The target was a globin: MAMLYDEVGGSEFFVRLVDCFYEGVVQDIVLWPLYPDHDDLAGARERLTLFLIQYWGGPTTYSDERGHPRLRQRHFPFAIGELERDRWMLHMQAAVDECATDPNIHAQLTEYMTNAAQHMINR

The starting nanobody, numbered sequentially along its chain, was: QVQLVESGGGLVQPGGSLRLSCAASGINLRFVDVGWYRQAPGKQRELVARSDLFGSIDYADSVKGRFTISRDNDKSTVYLQMNSLKPEDTAVYYCNIALPNLLLMTDEDSWGQGTQVTVSS

Predicted structure:
């Protein structure tokens, strides 16, 4: 049974996907204020990449590093509502459209990201 | 909003069993790590058992083979089966969920109010 991680060529795909996603985020007036410390963006970028790699069947680096003080000491001070969810999804969909040219891969990632976005709402 | 309500604690003799339940509302358990922690008087809260969203389960060394974490995602409920209880298991037990927020990739922890487990002869 082939994992999507293997089908897309491994970690490089997810690095590209996340880089494309954050290109949009850094220009978004709704999302950009949620990163008041510019160094937080670099960390968030790395963690999202590792999470997706593991979720789709790659190395377990994300789980191995979850106890890291930087990750556990950060609190999310903002309410995440439909606006933030929609903007997150806008940039993630654009990244999936750019990076996933195979329709089957595109469909799988779109389905996952749509469901994940709904569960980030905390209000 | 996320709410967690623990139940099933109580007084039990050494060697006995208890089953803790944690009813979760406002969250889909498939997207979170779930766990049980405990805190005895004068001690720091410590991990007892954790079931992550990737399918891995970890136990504290002191409870391995005696405790079993499980979850029923359809019923939004997390369980801790505690067998062969010892006086040192006496503590307040807390249900925890950790939601990886994919926007900032920080964990958003939610905690229940706790349920007392007392193991005494």
């Amino acid at each position: 049974m082939a994992m999507l991680y293997d089908e897309v060529g491994g970690s490089e795909f997810f690095v590209r996907l996340v880089d494309c996603f954050y290109e949009g985020v850094v220009q978004d007036i709704v999302l950009w204020p949620l990163y008041p410390d510019h160094d937080d963006l670099a960390g968030a970028r790395e963690r999202l990449t590792l999470f997706l790699i593991q979720y789709w069947g790659g190395p377990t680096t994300y789980s191995d590093e979850r106890g890291h003080p930087r990750l556990r000491q950060r609190h999310f001070p903002f309410a995440i509502g439909e606006l933030e969810r929609d903007r997150w999804m806008l940039h993630m969909q654009a990244a999936v459209d750019e990076c996933a040219t195979d329709p089957n891969i595109h469909a799988q990632l779109t389905e996952y990201m749509t469901n994940a976005a709904q569960h980030m709402i905390n209000r | 909003q996320v709410q967690l309500v623990e139940s099933g604690g109580g007084l039990v003799q050494p060697g006995g069993s208890l089953r803790l339940s944690c009813a979760a509302s406002g969250i889909n358990l498939r997207f979170v790590d779930v766990g049980w922690y405990r805190q005895a008087p004068g001690k720091q809260r410590e991990l007892v058992a954790r079931s992550d969203l990737f399918g891995s389960i970890d136990y504290a060394d002191s409870v391995k083979g005696r405790f079993t974490i499980s979850r029923d995602n359809d019923k939004s409920t997390v369980y801790l089966q505690m067998n062969s209880l010892k006086p040192e298991d006496t503590a307040v037990y807390y249900c925890n969920i950790a939601l990886p927020n994919l926007l900032l990739m920080t964990d958003e922890d939610s905690w229940g109010q706790g349920t007392q487990v007392t193991v005494s002869s």

All structures and binding effects described here were computed, and none was measured.

## Candidate 1: P100I

Pro100, in the binder's CDR3, lay against target Phe51. With isoleucine there, predicted affinity rose, and the candidate became the parent. Ile100 kept the Phe51 contact, while neighbouring Asn101 gained a hydrogen bond to the backbone of target Met120. Binder Leu103 lost a backbone hydrogen bond to target Tyr22, and Glu108 left target Phe76. Removing proline's constraint may have let the loop settle more favorably.

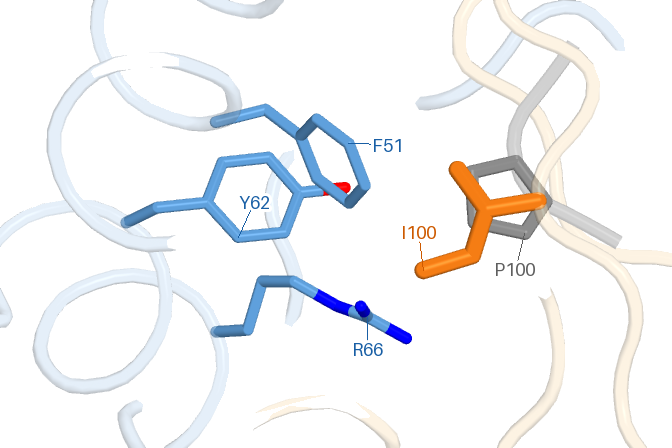
P100I beside target Phe51, Tyr62 and Arg66, with the old side chain gray, the new one orange and target residues blue. The close-ups each come from a single predicted structure, whose polar contacts are dashed; the description keeps to bonds found in a majority of the models.

## Candidate 2: I27P+L99Y

Binder Ile27 in CDR1 and Leu99 in CDR3 both touched target His119. The candidate ranked about level with the parent, which was retained. Pro27 held its contact, Tyr99 only grazed His119, and binder Arg30 gained a salt bridge to target Glu111. These small changes may have cancelled out.

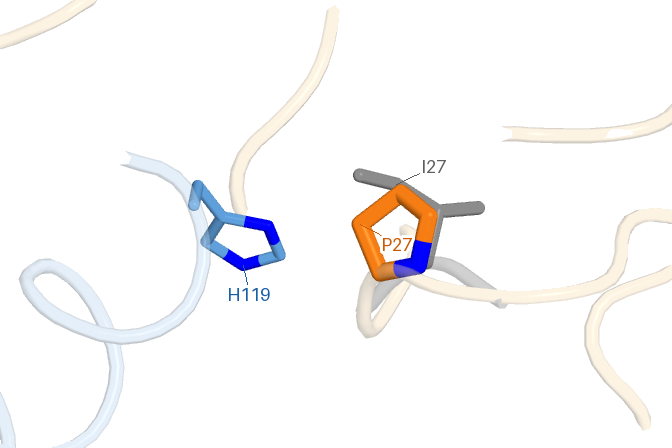
I27P next to target His119.

## Candidate 3: L103M+M105H

In CDR3, Leu103 sat among target Leu34, Ile80, Trp88 and Met120, its backbone hydrogen-bonded to Tyr35. Binder Met105 lay across target Arg47, Leu48, Phe51 and Tyr62. Predicted affinity fell sharply. Met103 stayed in much the same pocket without the Tyr35 bond, His105 retained only Arg47, and binder Asp107 lost its salt bridge to target Arg66. Polar histidine probably replaced methionine poorly on this largely hydrophobic surface, though either substitution could have contributed.

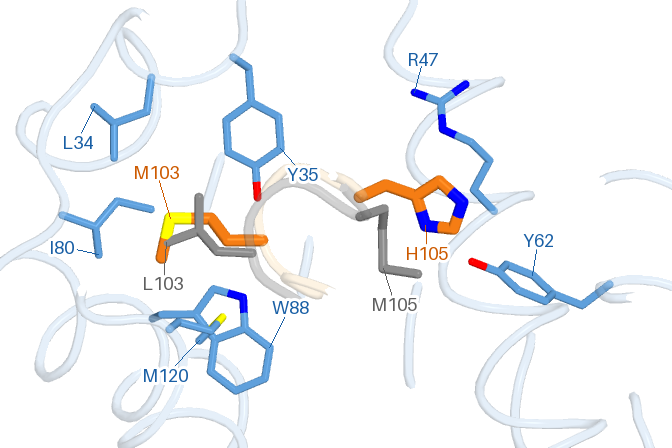
L103M+M105H with target Tyr35, Arg47, Tyr62 and Trp88.

## Candidate 4: S56D+M105P+T106E

Ser56 in CDR2 had no lasting contact. In CDR3, Met105 covered the patch around target Phe51, and Thr106 brushed target Gln73 and Arg74. By the model, this candidate was far less likely to bind. It could not be placed reliably, so the cause remained uncertain, although proline would be expected to sacrifice methionine's reach and restrict the backbone.

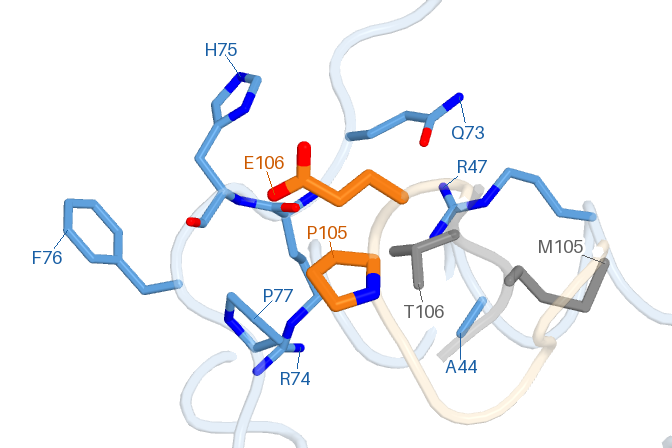
M105P+T106E laid onto the parent's pose, near target Arg47, Gln73 and Arg74.

## Candidate 5: L104V+D109E

CDR3's Leu104 only skimmed target Arg47 and Phe78, and Asp109 had no consistent partner. The pair ranked higher and was carried forward. Val104 rested against target Tyr35 and Phe76 and made a backbone hydrogen bond to Arg47. The Glu109 backbone bonded to target Gln73, and binder Asn101 added packing against target Met120. The shorter, branched valine may have seated the loop better, but its effect was not isolated.

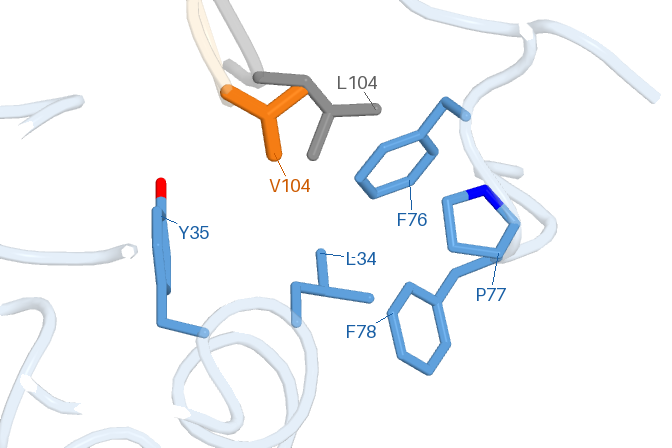
L104V with target Tyr35, Phe76 and Phe78.

## Candidate 6: G26H+F54E

Gly26 in CDR1 scarcely reached target His119, whereas Phe54 in CDR2 nestled among target Phe51, Gln54, Tyr55 and Tyr62. A large decrease in predicted affinity followed. His26 made a backbone hydrogen bond to His119, but Glu54 kept only Gln54, and binder Asn28 and Phe31 lost their packing against His119. Putting a carboxylate against an aromatic cluster was the likeliest cost.

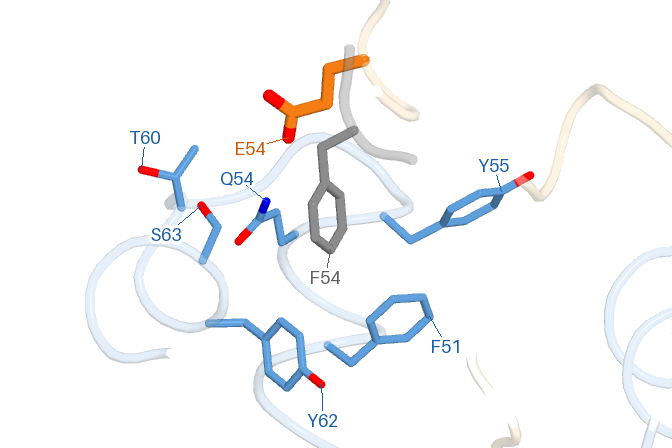
F54E among target Phe51, Gln54, Tyr55 and Tyr62.

## Candidate 7: R30I+L53W

Arg30 in CDR1 formed a salt bridge with target Glu111, and Leu53 in CDR2 touched target Phe51 and Tyr55. The candidate ranked far lower than the parent. Trp53 kept both partners, but Ile30 found none, and binder Phe31 came away from target Tyr112 and Asn115. The missing charge pair, crowding by the indole, or both may have loosened CDR1.

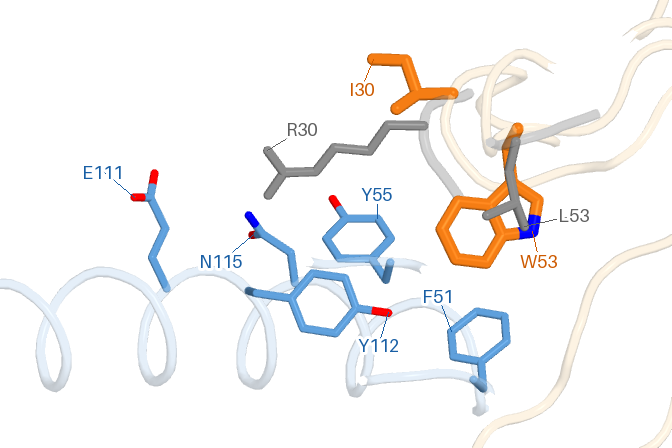
R30I+L53W with target Phe51, Tyr55 and Glu111.

## Candidate 8: N28D+E108I

Asn28 in CDR1 met target His119 through packing and a backbone hydrogen bond, while Glu108 in CDR3 just grazed target Asn122. Predicted affinity increased, making this the new parent. Asp28 preserved both interactions, Ile108 had no stable contact, and binder Leu102 picked up target Ala116. These modest changes did not clearly explain the gain.

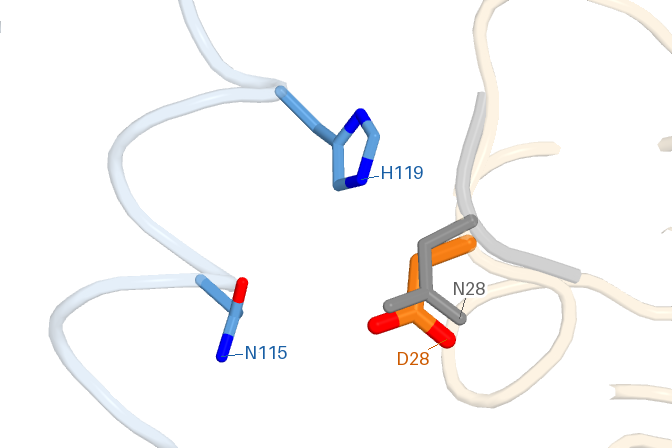
N28D beside target Asn115 and His119.

## Candidate 9: L103W+V104T+T106I

Within CDR3, Leu103 contacted target Leu34, Trp88 and Met120, with a backbone hydrogen bond to Tyr35. Val104 bonded to target Arg47 and leaned on Phe76, which binder Thr106 hardly reached. The candidate was expected to be a stronger binder, and all three substitutions were kept.

Trp103 retained leucine's packing partners, added target Leu31, Tyr35, Ile80 and Glu84, and hydrogen-bonded to Tyr35. Thr104 stayed on Phe76, and Ile106 covered target Gln73, His75 and Phe76. Fuller packing at 103 and 106 plausibly outweighed the loss of backbone bonds from binder residues 104 and 105 to Arg47.

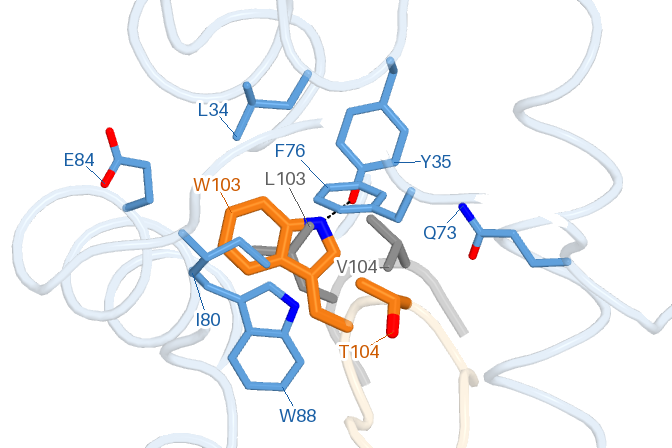
L103W+V104T with target Leu34, Tyr35, Phe76 and Trp88.

## Candidate 10: F31I+L102F

Phe31 in CDR1 lay along target Tyr112, Asn115, Ala116 and His119. Leu102 in CDR3 fitted between target Leu48, Phe51, Tyr112 and Ala116. Predicted affinity fell steeply, and no dependable pose emerged. Isoleucine may have covered the helix poorly, or phenylalanine may have overfilled the leucine's site.

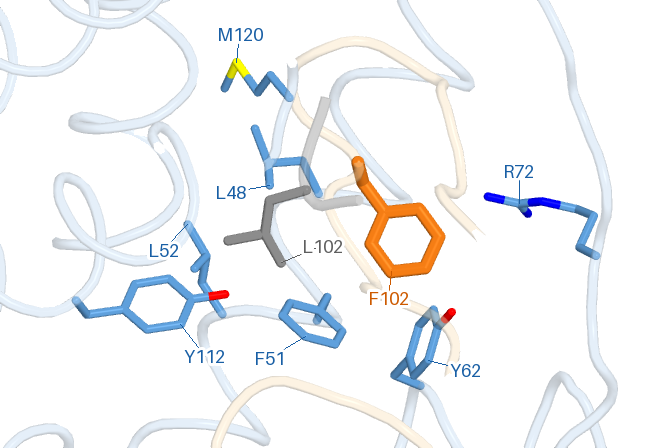
L102F among target Leu48, Phe51 and Tyr112.

## Candidate 11: L102S+W103L

Binder Leu102 occupied the site by target Leu48 and Phe51, and Trp103 filled the pocket lined by target Tyr35, Ile80 and Trp88. This pair ranked much lower. The pose shifted: Ser102 hydrogen-bonded to target Tyr62, and Leu103 took over Leu102's former partners. Binder Asn101 lost target Met120, and Thr104 lost target Phe76. The loop apparently moved to fill a hydrophobic site that serine could not satisfy.

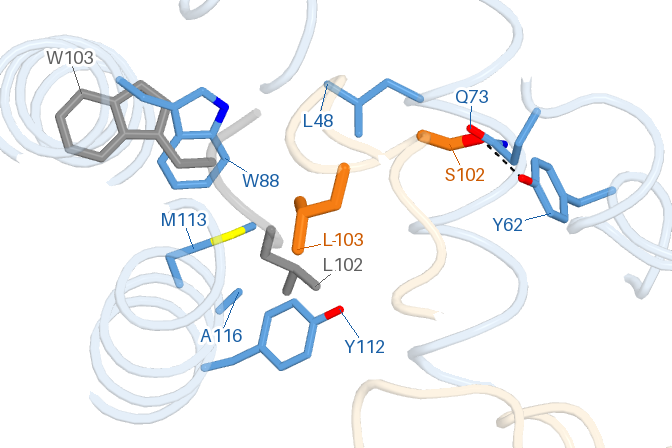
L102S+W103L near target Leu48, Tyr62 and Trp88, with the parent laid onto the candidate's pose.

## Candidate 12: L53Y

Leu53 in CDR2 rested on target Phe51 and Tyr55. With tyrosine there, the nanobody was expected to be a much weaker binder. Tyr53 kept both contacts and added a hydrogen bond to target Tyr112, but the pose moved. Although CDR3 gained contacts, CDR1 lost its backbone bond to target His119, its salt bridge to Glu111 and its packing on Tyr112. The larger ring probably displaced CDR1, as tryptophan may have done earlier.

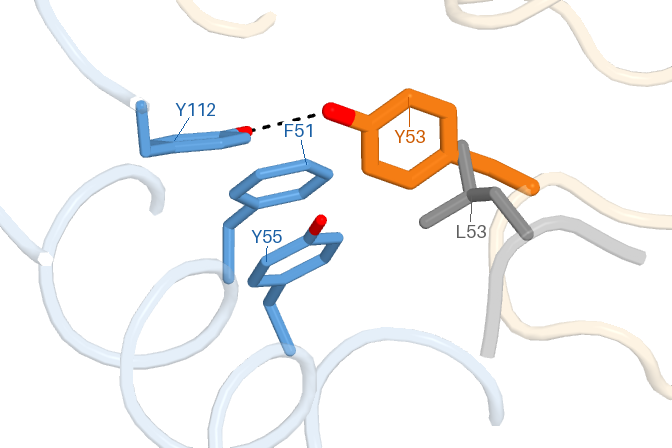
L53Y with target Phe51, Tyr55 and Tyr112.

## Candidate 13: T104K+I106F

Thr104 and Ile106 in CDR3 shared target Phe76, with Ile106 also touching Gln73 and His75. The model judged binding far less likely and gave no trustworthy placement. A long, charged lysine and a rigid phenyl ring may have been too much to accommodate there.

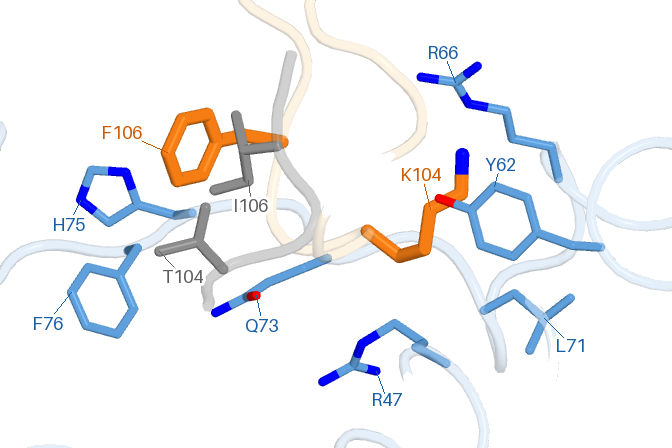
T104K+I106F laid onto the parent's pose, near target Arg47, Gln73, His75 and Phe76.

## Candidate 14: F31I+N101Q

Binder Phe31 covered the target helix between Tyr112 and His119, while Asn101 in CDR3 touched target Met120 and hydrogen-bonded to its backbone. Predicted affinity decreased greatly, leaving no reliable pose to inspect. Both candidates containing F31I fared this way, suggesting that the ring mattered, although that substitution was never tried alone.

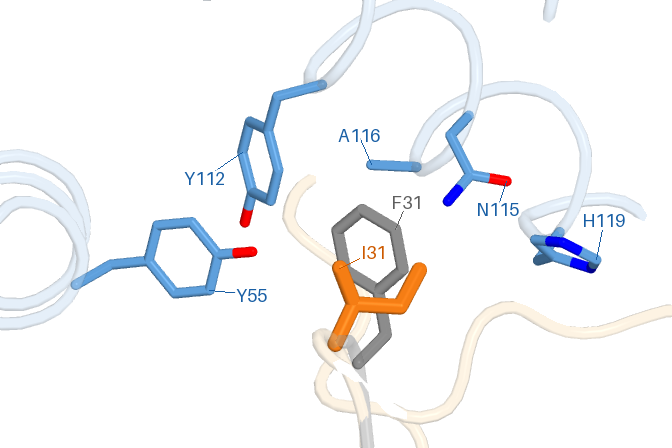
F31I beside target Tyr112, Asn115, Ala116 and His119.

## Candidate 15: D28L+F54W

Asp28 in CDR1 held target His119, and Phe54 in CDR2 sat against target Phe51, Gln54, Tyr55 and Tyr62. The candidate ranked far lower, so the parent stood. Leu28 touched target Asn115 instead, while Trp54 exchanged Tyr55 and Tyr62 for target Ser63. The indole perhaps fitted the aromatic cluster poorly, and losing the His119 bond may have added to the cost.

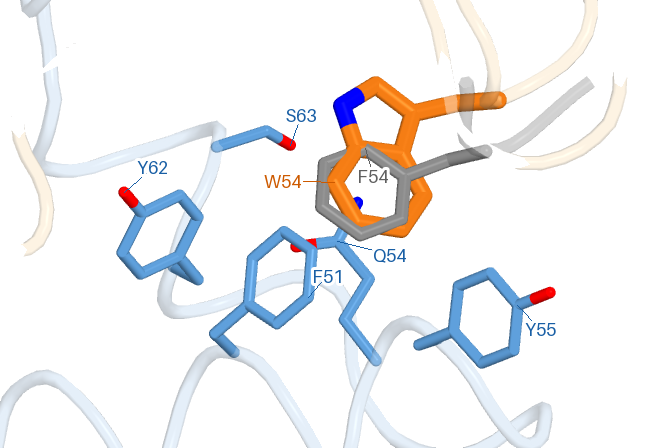
F54W with target Phe51, Gln54, Tyr55, Tyr62 and Ser63.

## What the target wants

Candidate 9 was the best design, ranking far higher than the start, with a confidently predicted interface. It carried N28D+P100I+L103W+V104T+T106I+E108I+D109E, position 104 having gone from leucine through valine to threonine.

Its sequence was: QVQLVESGGGLVQPGGSLRLSCAASGIDLRFVDVGWYRQAPGKQRELVARSDLFGSIDYADSVKGRFTISRDNDKSTVYLQMNSLKPEDTAVYYCNIALINLWTMIDIESWGQGTQVTVSS

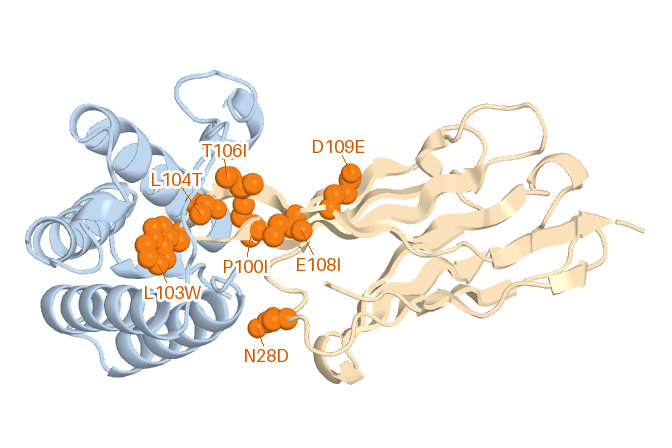
The final complex, with the target pale blue, the binder pale orange and side chains that differ from the start as orange spheres.

The predictions favored a largely hydrophobic CDR3 with side chains sized to their sites. Binder Ile100, Leu102 and Met105 gathered around target Phe51, Trp103 filled the pocket by target Tyr35 and Trp88, and compact, branched residues at 104 and 106 met target Phe76. In CDR2, Leu53 and Phe54 suited the target's aromatic cluster, and in CDR1, Phe31 suited the helix bearing Tyr112. Polar links completed the interface, from binder Asp28, Arg30 and Asn101 to target His119, Glu111 and Met120, respectively.

The clearest thing to avoid was a large aromatic at binder position 53. With less certainty, since the substitutions came in combinations, the predictions also disfavored polar residues at 54, 102 and 105, proline at 105, lysine at 104, extra bulk at 54, 102 and 106, and loss of the ring at 31.